The target is a DUF2283 domain-containing protein from Bacillales.

Target sequence: MRRKFSPVRSDNKIEYEFSGELVKVTYTALTIEENKGFPVTIIETETTDIFDFSKFPNGEAVVSEIETTLSINPFISIKRINDVLELEVINYIEANATEEEKYPKWEEI

Starting nanobody, numbered sequentially along the chain: QVQLVESGGGLVQAGGSLKVSCAASGRTFRMLILAWFRQAPGKEREFVSGIYTDGDTHYADSVKGRFTISRDNTKNTVSLQMDSLKPEDTAVYYCAARSAVFRLTPGPDKYRYWGQGTQVTVSS

The predicted pose of the binder on its target:
Amino acid sequence: MRRKFSPVRSDNKIEYEFSGELVKVTYTALTIEENKGFPVTIIETETTDIFDFSKFPNGEAVVSEIETTLSINPFISIKRINDVLELEVINYIEANATEEEKYPKWEEI
Amino acid sequence: QVQLVESGGGLVQAGGSLKVSCAASGRTFRMLILAWFRQAPGKEREFVSGIYTDGDTHYADSVKGRFTISRDNTKNTVSLQMDSLKPEDTAVYYCAARSAVFRLTPGPDKYRYWGQGTQVTVSS
């Protein structure tokens, strides 16, 4: 299968594990807890979902119709072209991101 | 956004046949897994038959050999041919659809889109 990242500047984190056409997504949201008279506290909330693309046919999905327990939809595009699965997914990058992170390419995985 | 509309329900004598059909709106029909469910009065909704995007089919044991599910991706329809009908097959029959992308974590209902149902009544 092939994957491309779609870069987004964010302090949140998103991690992908690819195993065949099985994709595990872990999303970590950072929130700021405001406390009067105390330093700001950062709270991390982690959610995980697993997606199986093994029955996804040639064509393009409507990504807004994908069900997930994540608070965000990680998929930008979901396609199978000539039996090859192609996923474009969000990648959160930092302000000091490398050129490779800012301008990602399709990768065989 | 998928809308599902069933048709073809009615009254039939035991041993008879009936075909129910479901028309789907939208350009994503071929990307959907489709199923028929049924619900008799006072009972829980139960799985009847399903058809995958590749045409692979599955049937509940109670209907296997009597019912045939089919899909037509050019007409955006899924159909259920019901033969050798029994009074026990009396129910509201529902068309349901889901994405071909499976979510494996525990969660709510596997089918996102539902029709309004069509009544099938089998008289003795």

All structures here are computed, as is every judgment that a mutation strengthens, weakens or preserves binding; none is measured.

## Mutant 1

Tyr52Met in CDR2, with Leu104Thr and Tyr113Gly in CDR3, is predicted to diminish binding relative to the starting design, our first incumbent. Originally, Tyr52 rests against target Lys55, Tyr113 grazes target Glu65, and Leu104 meets target Ile50 through both packing and a backbone hydrogen bond. The mutant cannot be placed reliably on the target, so its contacts are unknown and no single mutation can be blamed.

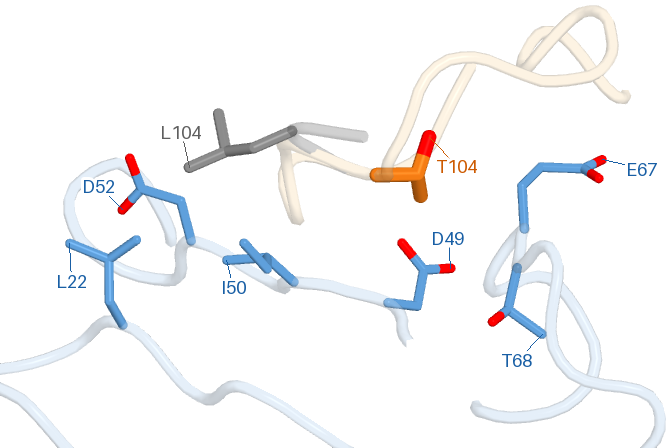
Leu104Thr near target Ile50 and Asp52, with the old side chain gray, the new one orange and target residues blue. Each close-up shows one of several predicted models, with close polar atoms joined by dashes; a bond that most other predictions lack is treated as absent in the text.

## Mutant 2

With Tyr52Ala, Arg103Pro and Arg112Ser, predicted binding is weaker. The incumbent's CDR3 arginines form salt bridges, Arg103 with target Asp49 and Arg112 with target Glu67. No dependable binding mode emerges, but removing both positive charges plausibly costs attraction to this acidic patch.

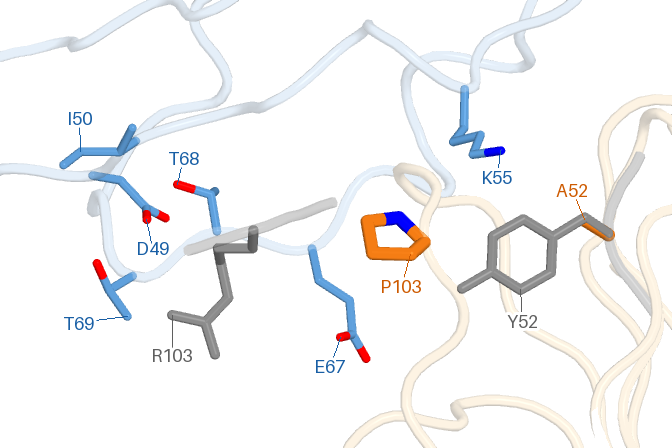
Arg103Pro and Tyr52Ala laid onto the earlier design's pose, with target Asp49, Lys55 and Glu67.

## Mutant 3

Combining Thr53Val, Arg103Asn and Leu104Ile reduces predicted binding. In CDR2, Thr53 hydrogen-bonds to the backbone of target Lys55 and lies against target Pro57. Valine has threonine's shape without its hydroxyl, so that bond may be lost, along with Arg103's salt bridge. The mutant's placement is too uncertain to check.

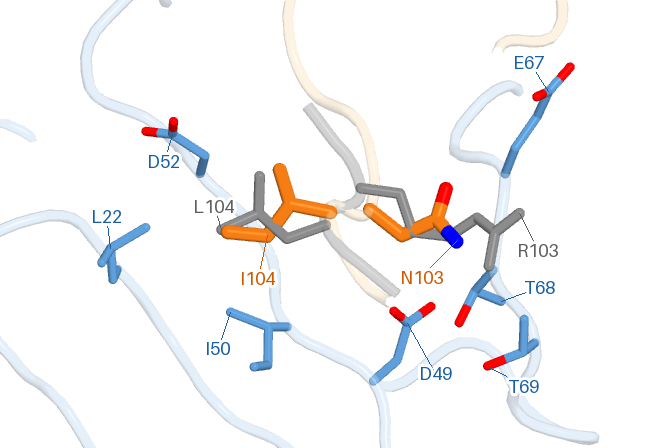
Arg103Asn and Leu104Ile beside target Asp49, Ile50 and Asp52.

## Mutant 4

Thr28Pro in CDR1, with Val101Ile and Arg103Gln, leaves predicted binding essentially unchanged, and the incumbent stays. Pro28 gives up threonine's contact with target Val62. Ile101 keeps target Phe51 and Phe53 while exchanging Ile66 for Phe56 and Ile78. Gln103 replaces the salt bridge to target Asp49 with a hydrogen bond, and binder Arg27 takes over from Gln1 at target Glu65. Gains and losses may cancel, but a charge at position 103 appears dispensable in this combination.

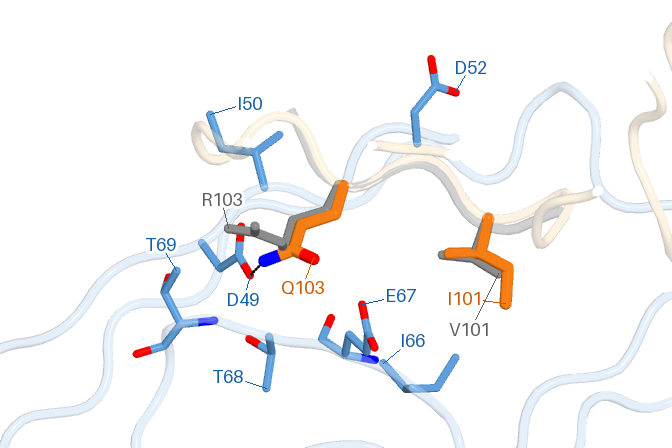
Val101Ile and Arg103Gln with target Asp49, Ile66 and Glu67.

## Mutant 5

Thr53Val paired with Leu104Tyr is predicted to diminish binding. Thr53 again loses its hydroxyl, while a bulky ring replaces the leucine against target Ile50. Either could be responsible, and the modelled complex is too uncertain to separate them.

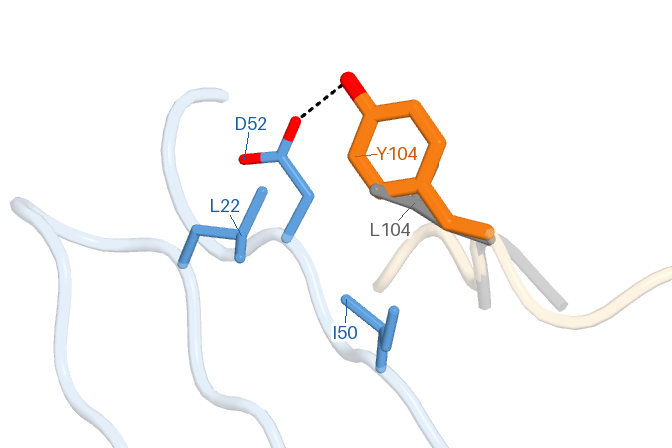
Leu104Tyr near target Leu22, Ile50 and Asp52.

## Mutant 6

With Arg30Asn in CDR1 and Phe102Tyr in CDR3, predicted binding is greatly improved, and this mutant becomes the incumbent. Arg30 hydrogen-bonded to the backbone of target Asn58, whereas Asn30 only brushes target Pro57.

The larger rearrangement is in CDR3. Phe102 made a backbone hydrogen bond with target Asp52. That role passes to Val101, while Tyr102 lies against target Asp49, Phe51 and Glu67, hydrogen-bonding to Asp49 and the Glu67 backbone. Arg103 moves from target Asp49 toward Asp52. The loop thus seems to slip by one residue along the target strand. Tyrosine's combination of ring and hydroxyl suits this partly aromatic, partly acidic site, although neither mutation is tested alone.

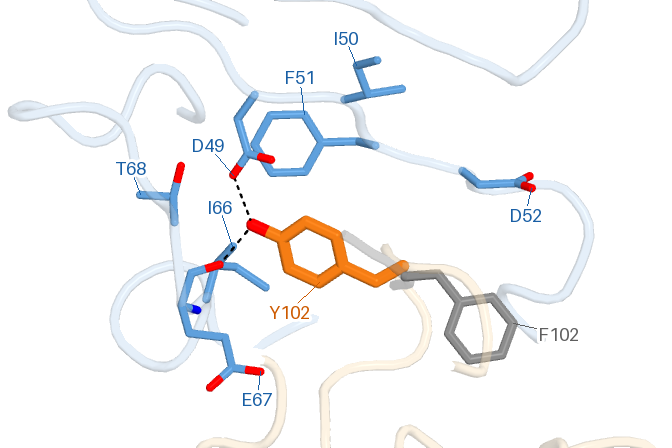
Phe102Tyr among target Asp49, Phe51, Asp52 and Glu67.

## Mutant 7

His58Lys in CDR2 and Pro106Gly in CDR3 make predicted binding much weaker than the new incumbent's. Neither original residue touches the target consistently, and the mutant has no trustworthy placement, so contacts offer no explanation. Exchanging rigid proline for flexible glycine might loosen CDR3.

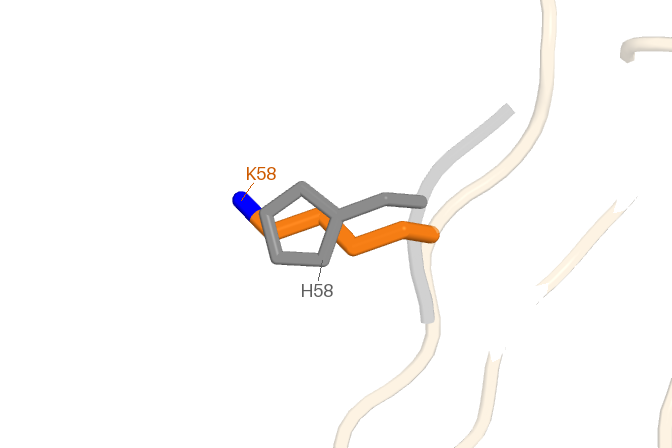
His58Lys, with no target residue close enough to draw.

## Mutant 8

Lys110Ala with Tyr111Asp is predicted to diminish binding sharply. These CDR3 positions also lack lasting target contacts, and the resulting complex is unresolved. The pair makes the loop more negative near an acidic surface and removes a ring that may support its fold, but both explanations are conjecture.

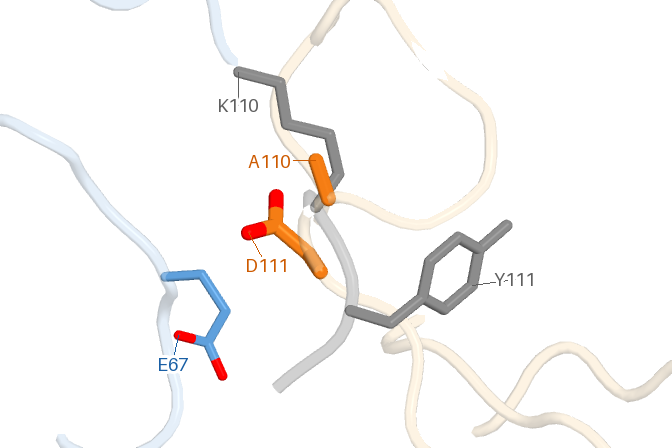
Tyr111Asp and Lys110Ala with target Glu67.

## Mutant 9

Predicted binding is greatly reduced by Asp54Asn and Arg112Tyr. In the incumbent, CDR2's Asp54 forms a salt bridge with target Lys55, and Arg112 rests against target Glu67. The mutant yields no reliable geometry, but each mutation neutralizes a charge facing its opposite, which probably matters.

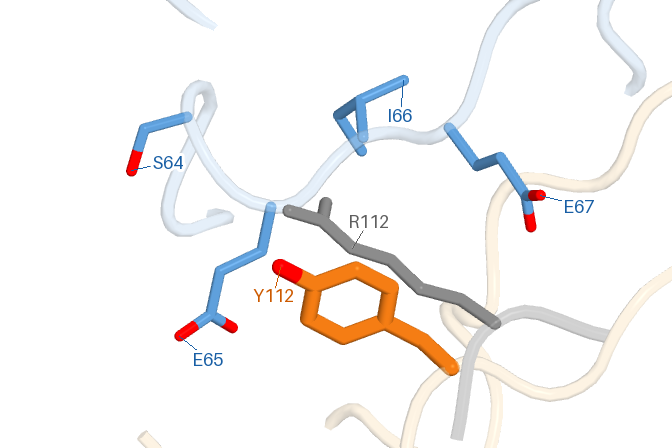
Arg112Tyr near target Glu65, Ile66 and Glu67.

## Mutant 10

Tyr52Glu, His58Lys and Pro106Gly together give much weaker predicted binding. Glu52 preserves tyrosine's contact with target Lys55, while Lys58 and Gly106 stay out of the interface. CDR3, however, slips back: Tyr102 loses target Asp49 and takes the backbone bond to target Asp52 from Val101, and Arg103 pairs with Asp49. Losing the arrangement of mutant 6 may explain the drop.

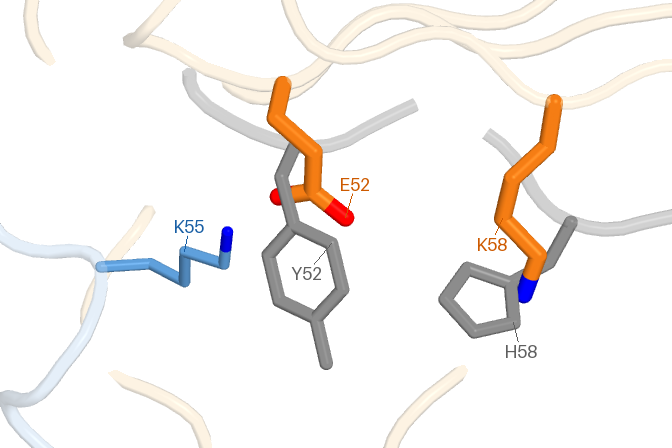
Tyr52Glu and His58Lys with target Lys55.

## Mutant 11

The combination Tyr52Gln, Tyr102His and Tyr111Asn is predicted to diminish binding substantially. Histidine is shorter than tyrosine and may fail to span target Asp49 and the Glu67 backbone. With other rings removed too, and no credible model of the complex, that remains an inference.

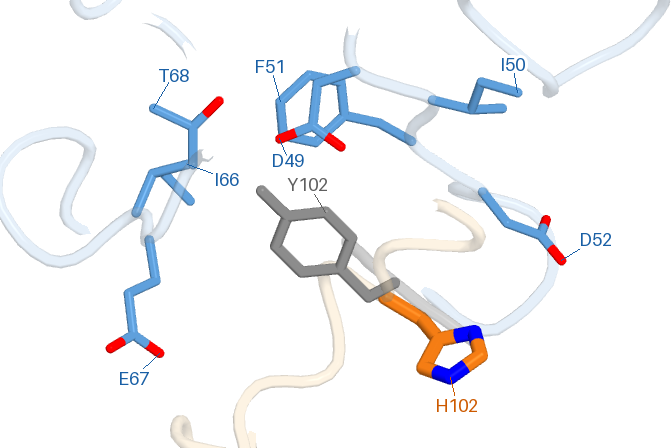
Tyr102His among target Asp49, Phe51 and Glu67.

## Mutant 12

For Thr53Gln, Asp56Arg and Arg103Lys, predicted binding is far weaker. The incumbent's Asp56, in CDR2, forms a salt bridge with target Lys55, so arginine there would be expected to repel its former partner. Thr53's backbone-directed hydrogen bond and Arg103's fit against target Asp52 are also at risk. The new contacts cannot be established.

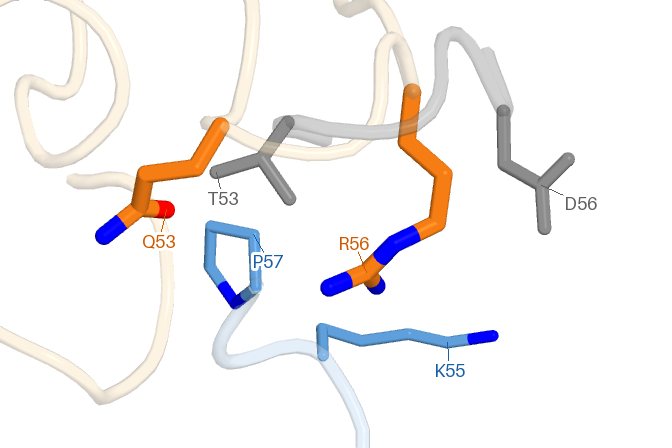
Thr53Gln and Asp56Arg beside target Lys55 and Pro57.

## Mutant 13

Asn30Arg with His58Tyr markedly reduces predicted binding. The restored Arg30 merely skims target Pro57, as asparagine did, and Tyr58 finds no regular partner. Yet CDR3 slips back as in mutant 10, with Tyr102 leaving target Asp49 for Asp52. Local contacts do not explain why, but a tyrosine at 102 evidently does not guarantee the incumbent's arrangement.

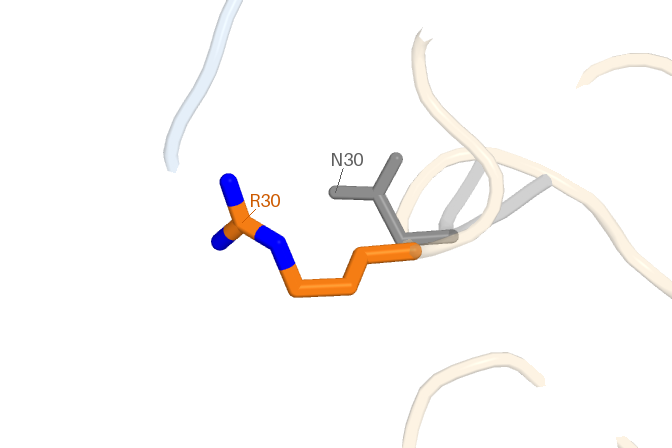
Asn30Arg, with no target residue near enough to show.

## Mutant 14

Introducing Asn30Asp and Lys110Arg leaves predicted binding greatly reduced. Asn30 has only a glancing contact with target Pro57, and Lys110 has no persistent one. Added negative charge may suit this acidic target poorly, but the mutant's placement is uncertain and contacts do not account for so large a loss.

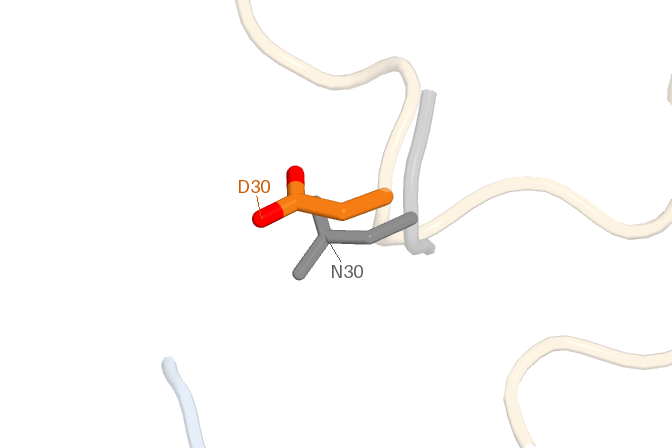
Asn30Asp, with no target residue within drawing range.

## Mutant 15

Met31Val, Thr53Pro and Ala100Gln are predicted to diminish binding severely. CDR1's Met31 stretches across target Phe56, Pro57, Gly59 and Glu60, with Thr53 also against Pro57 and CDR3's Ala100 against Phe56. All the mutations therefore face the same target loop. No clear binding mode remains; valine may be too short, proline lacks the hydroxyl, and glutamine may crowd the phenyl ring.

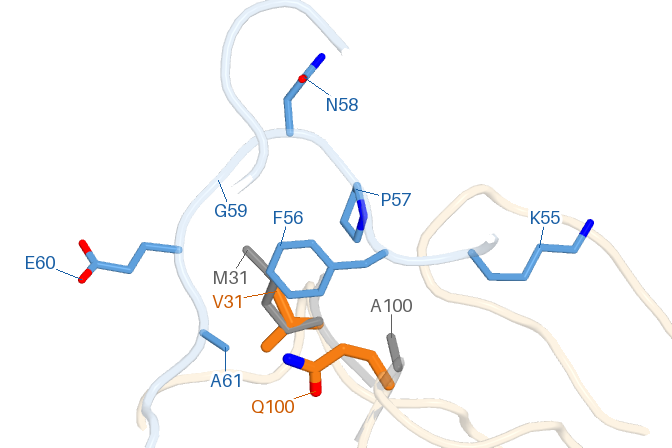
Met31Val and Ala100Gln along the target loop from Lys55 to Ala61.

## Mutant 16

With Asn30Ser, His58Asn and Tyr102Phe, predicted binding is much weaker. Ser30 still grazes target Pro57, and Asn58 of the binder stays clear. Phe102, lacking the hydroxyl, leaves target Asp49 and Glu67, touches Lys55 and reclaims the backbone bond with Asp52. Arg103 returns to target Asp49 and Leu104 to target Ile50, much as in the starting design. This supports a role for the hydroxyl in holding the shifted loop, though the other mutations could contribute.

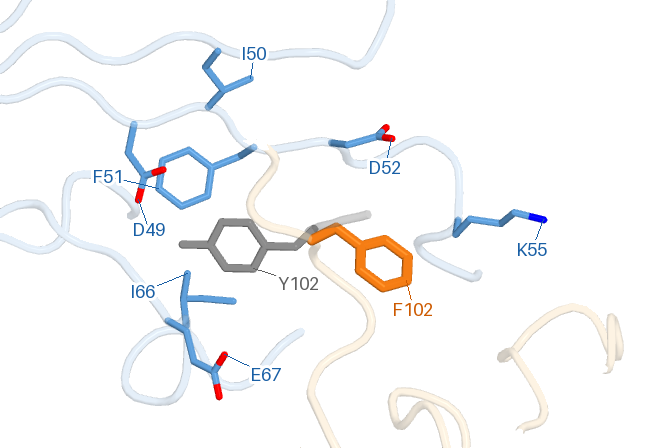
Tyr102Phe with target Asp49, Asp52, Lys55 and Glu67.

## Mutant 17

Met31Asn plus Arg103Tyr greatly reduces predicted binding. A short polar amide replaces the methionine covering target Phe56 and Pro57, and a neutral ring replaces the arginine beside target Asp52. Both look like poorer chemical matches, although the complex is too ill-defined to confirm either.

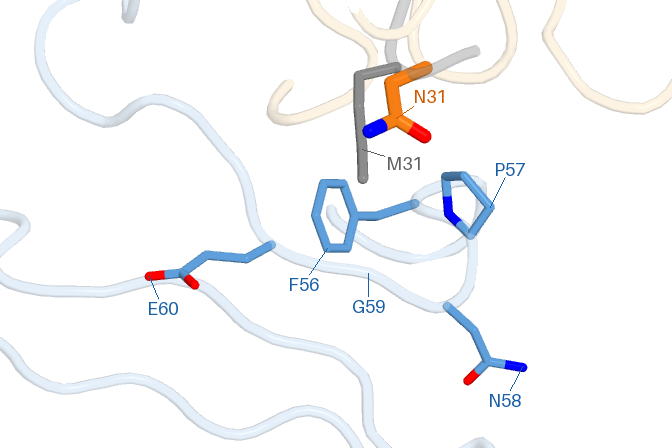
Met31Asn beside target Phe56, Pro57 and Glu60.

## Mutant 18

Tyr52Glu, His58Lys and Gly107Ser are predicted to boost binding greatly, and all are carried into a new incumbent. Like tyrosine before it, Glu52 lies against target Lys55, now offering an opposite charge, though no salt bridge is modelled. Positions 58 and 107 remain without stable target contacts. Elsewhere, Met31 reaches target Ala61, and Arg103 hydrogen-bonds to target Ser54 while coming close to the like-charged Lys55.

Compare mutant 10, which has the same CDR2 mutations but Pro106Gly in place of Gly107Ser. The opposite outcomes trace to these CDR3 positions. Keeping proline and replacing glycine should both restrict the backbone, so a better-ordered loop is a reasonable inference. How much the CDR2 pair adds is unknown.

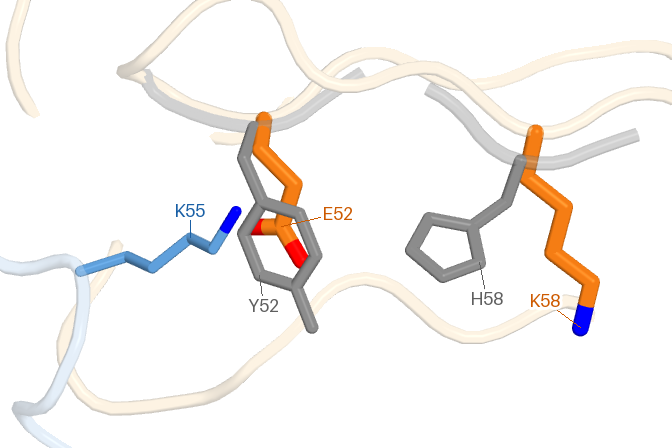
Tyr52Glu and His58Lys shown with target Lys55.

## Mutant 19

Thr53Leu with Val101Tyr makes predicted binding weaker than that of mutant 18. Leu53 touches target Phe56 but gives up threonine's Pro57 contact and its hydrogen bond to the Lys55 backbone. Tyr101 keeps valine's hydrophobic partners and its backbone bond to target Asp52, and adds a hydrogen bond to the target's Glu67 backbone. Glu52 even gains a salt bridge with target Lys55. However, Met31 loses target Gly59 and Glu60, and Tyr102 loses target Phe51. The larger side chains may be displacing useful neighbours.

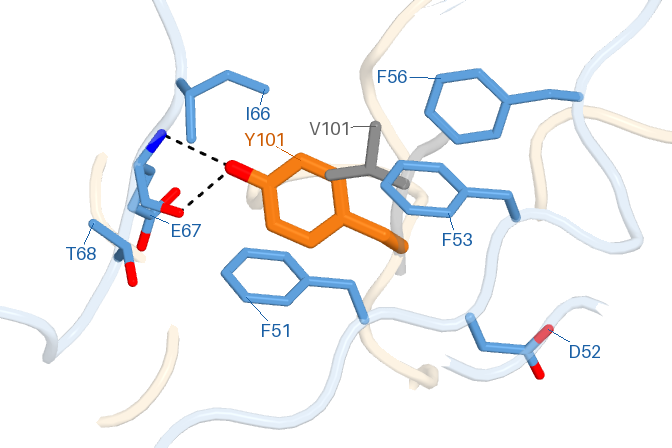
Val101Tyr among target Phe51, Phe53, Phe56, Ile66 and Glu67.

## What the predictions favor

The best design is mutant 18, with predicted binding far stronger than the start's and a confidently modelled interface. It carries Arg30Asn, Tyr52Glu, His58Lys, Phe102Tyr and Gly107Ser.

Final sequence: QVQLVESGGGLVQAGGSLKVSCAASGRTFNMLILAWFRQAPGKEREFVSGIETDGDTKYADSVKGRFTISRDNTKNTVSLQMDSLKPEDTAVYYCAARSAVYRLTPSPDKYRYWGQGTQVTVSS

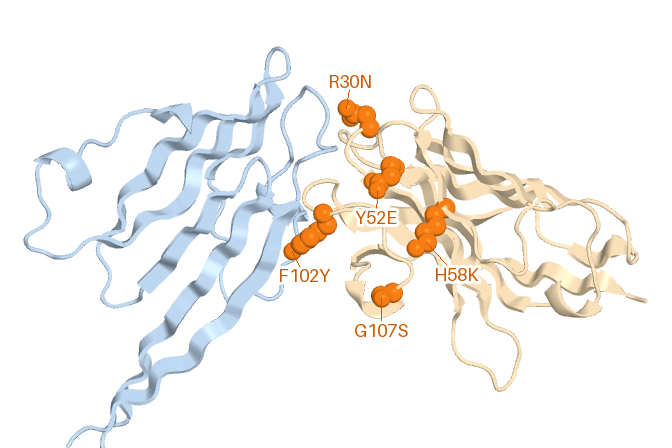
The final complex, with the target pale blue, the binder pale orange and side chains that differ from the start as orange spheres.

The predictions favor a CDR3 with a compact hydrophobic residue at 101, against target Phe51, Phe53, Phe56 and Ile66, and with its backbone bonded to target Asp52. Position 102 is best served by tyrosine, whose ring meets target Phe51 and which hydrogen-bonds to Asp49 and the Glu67 backbone. Arginines at 103 and 112 complement target Asp52 and Glu67, although glutamine at 103 is tolerated in one early combination.

The target loop from Lys55 to Ala61 is well matched by a long nonpolar Met31, a small Ala100 and the hydroxyl of Thr53, with acidic binder residues at 52, 54 and 56 around Lys55. At the edge, binder Gln1, Thr28 and Tyr113 hydrogen-bond to target Glu65.

The predictions argue against replacing Thr53 or Tyr102, shortening Met31, removing the negative charges facing target Lys55, or loosening CDR3 at Pro106. Each warning rests on mutants with several mutations, so it is provisional. Positions with little or no target contact also deserve care, since Asn30, Pro106 and Ser107 may help determine how the contacting residues are presented.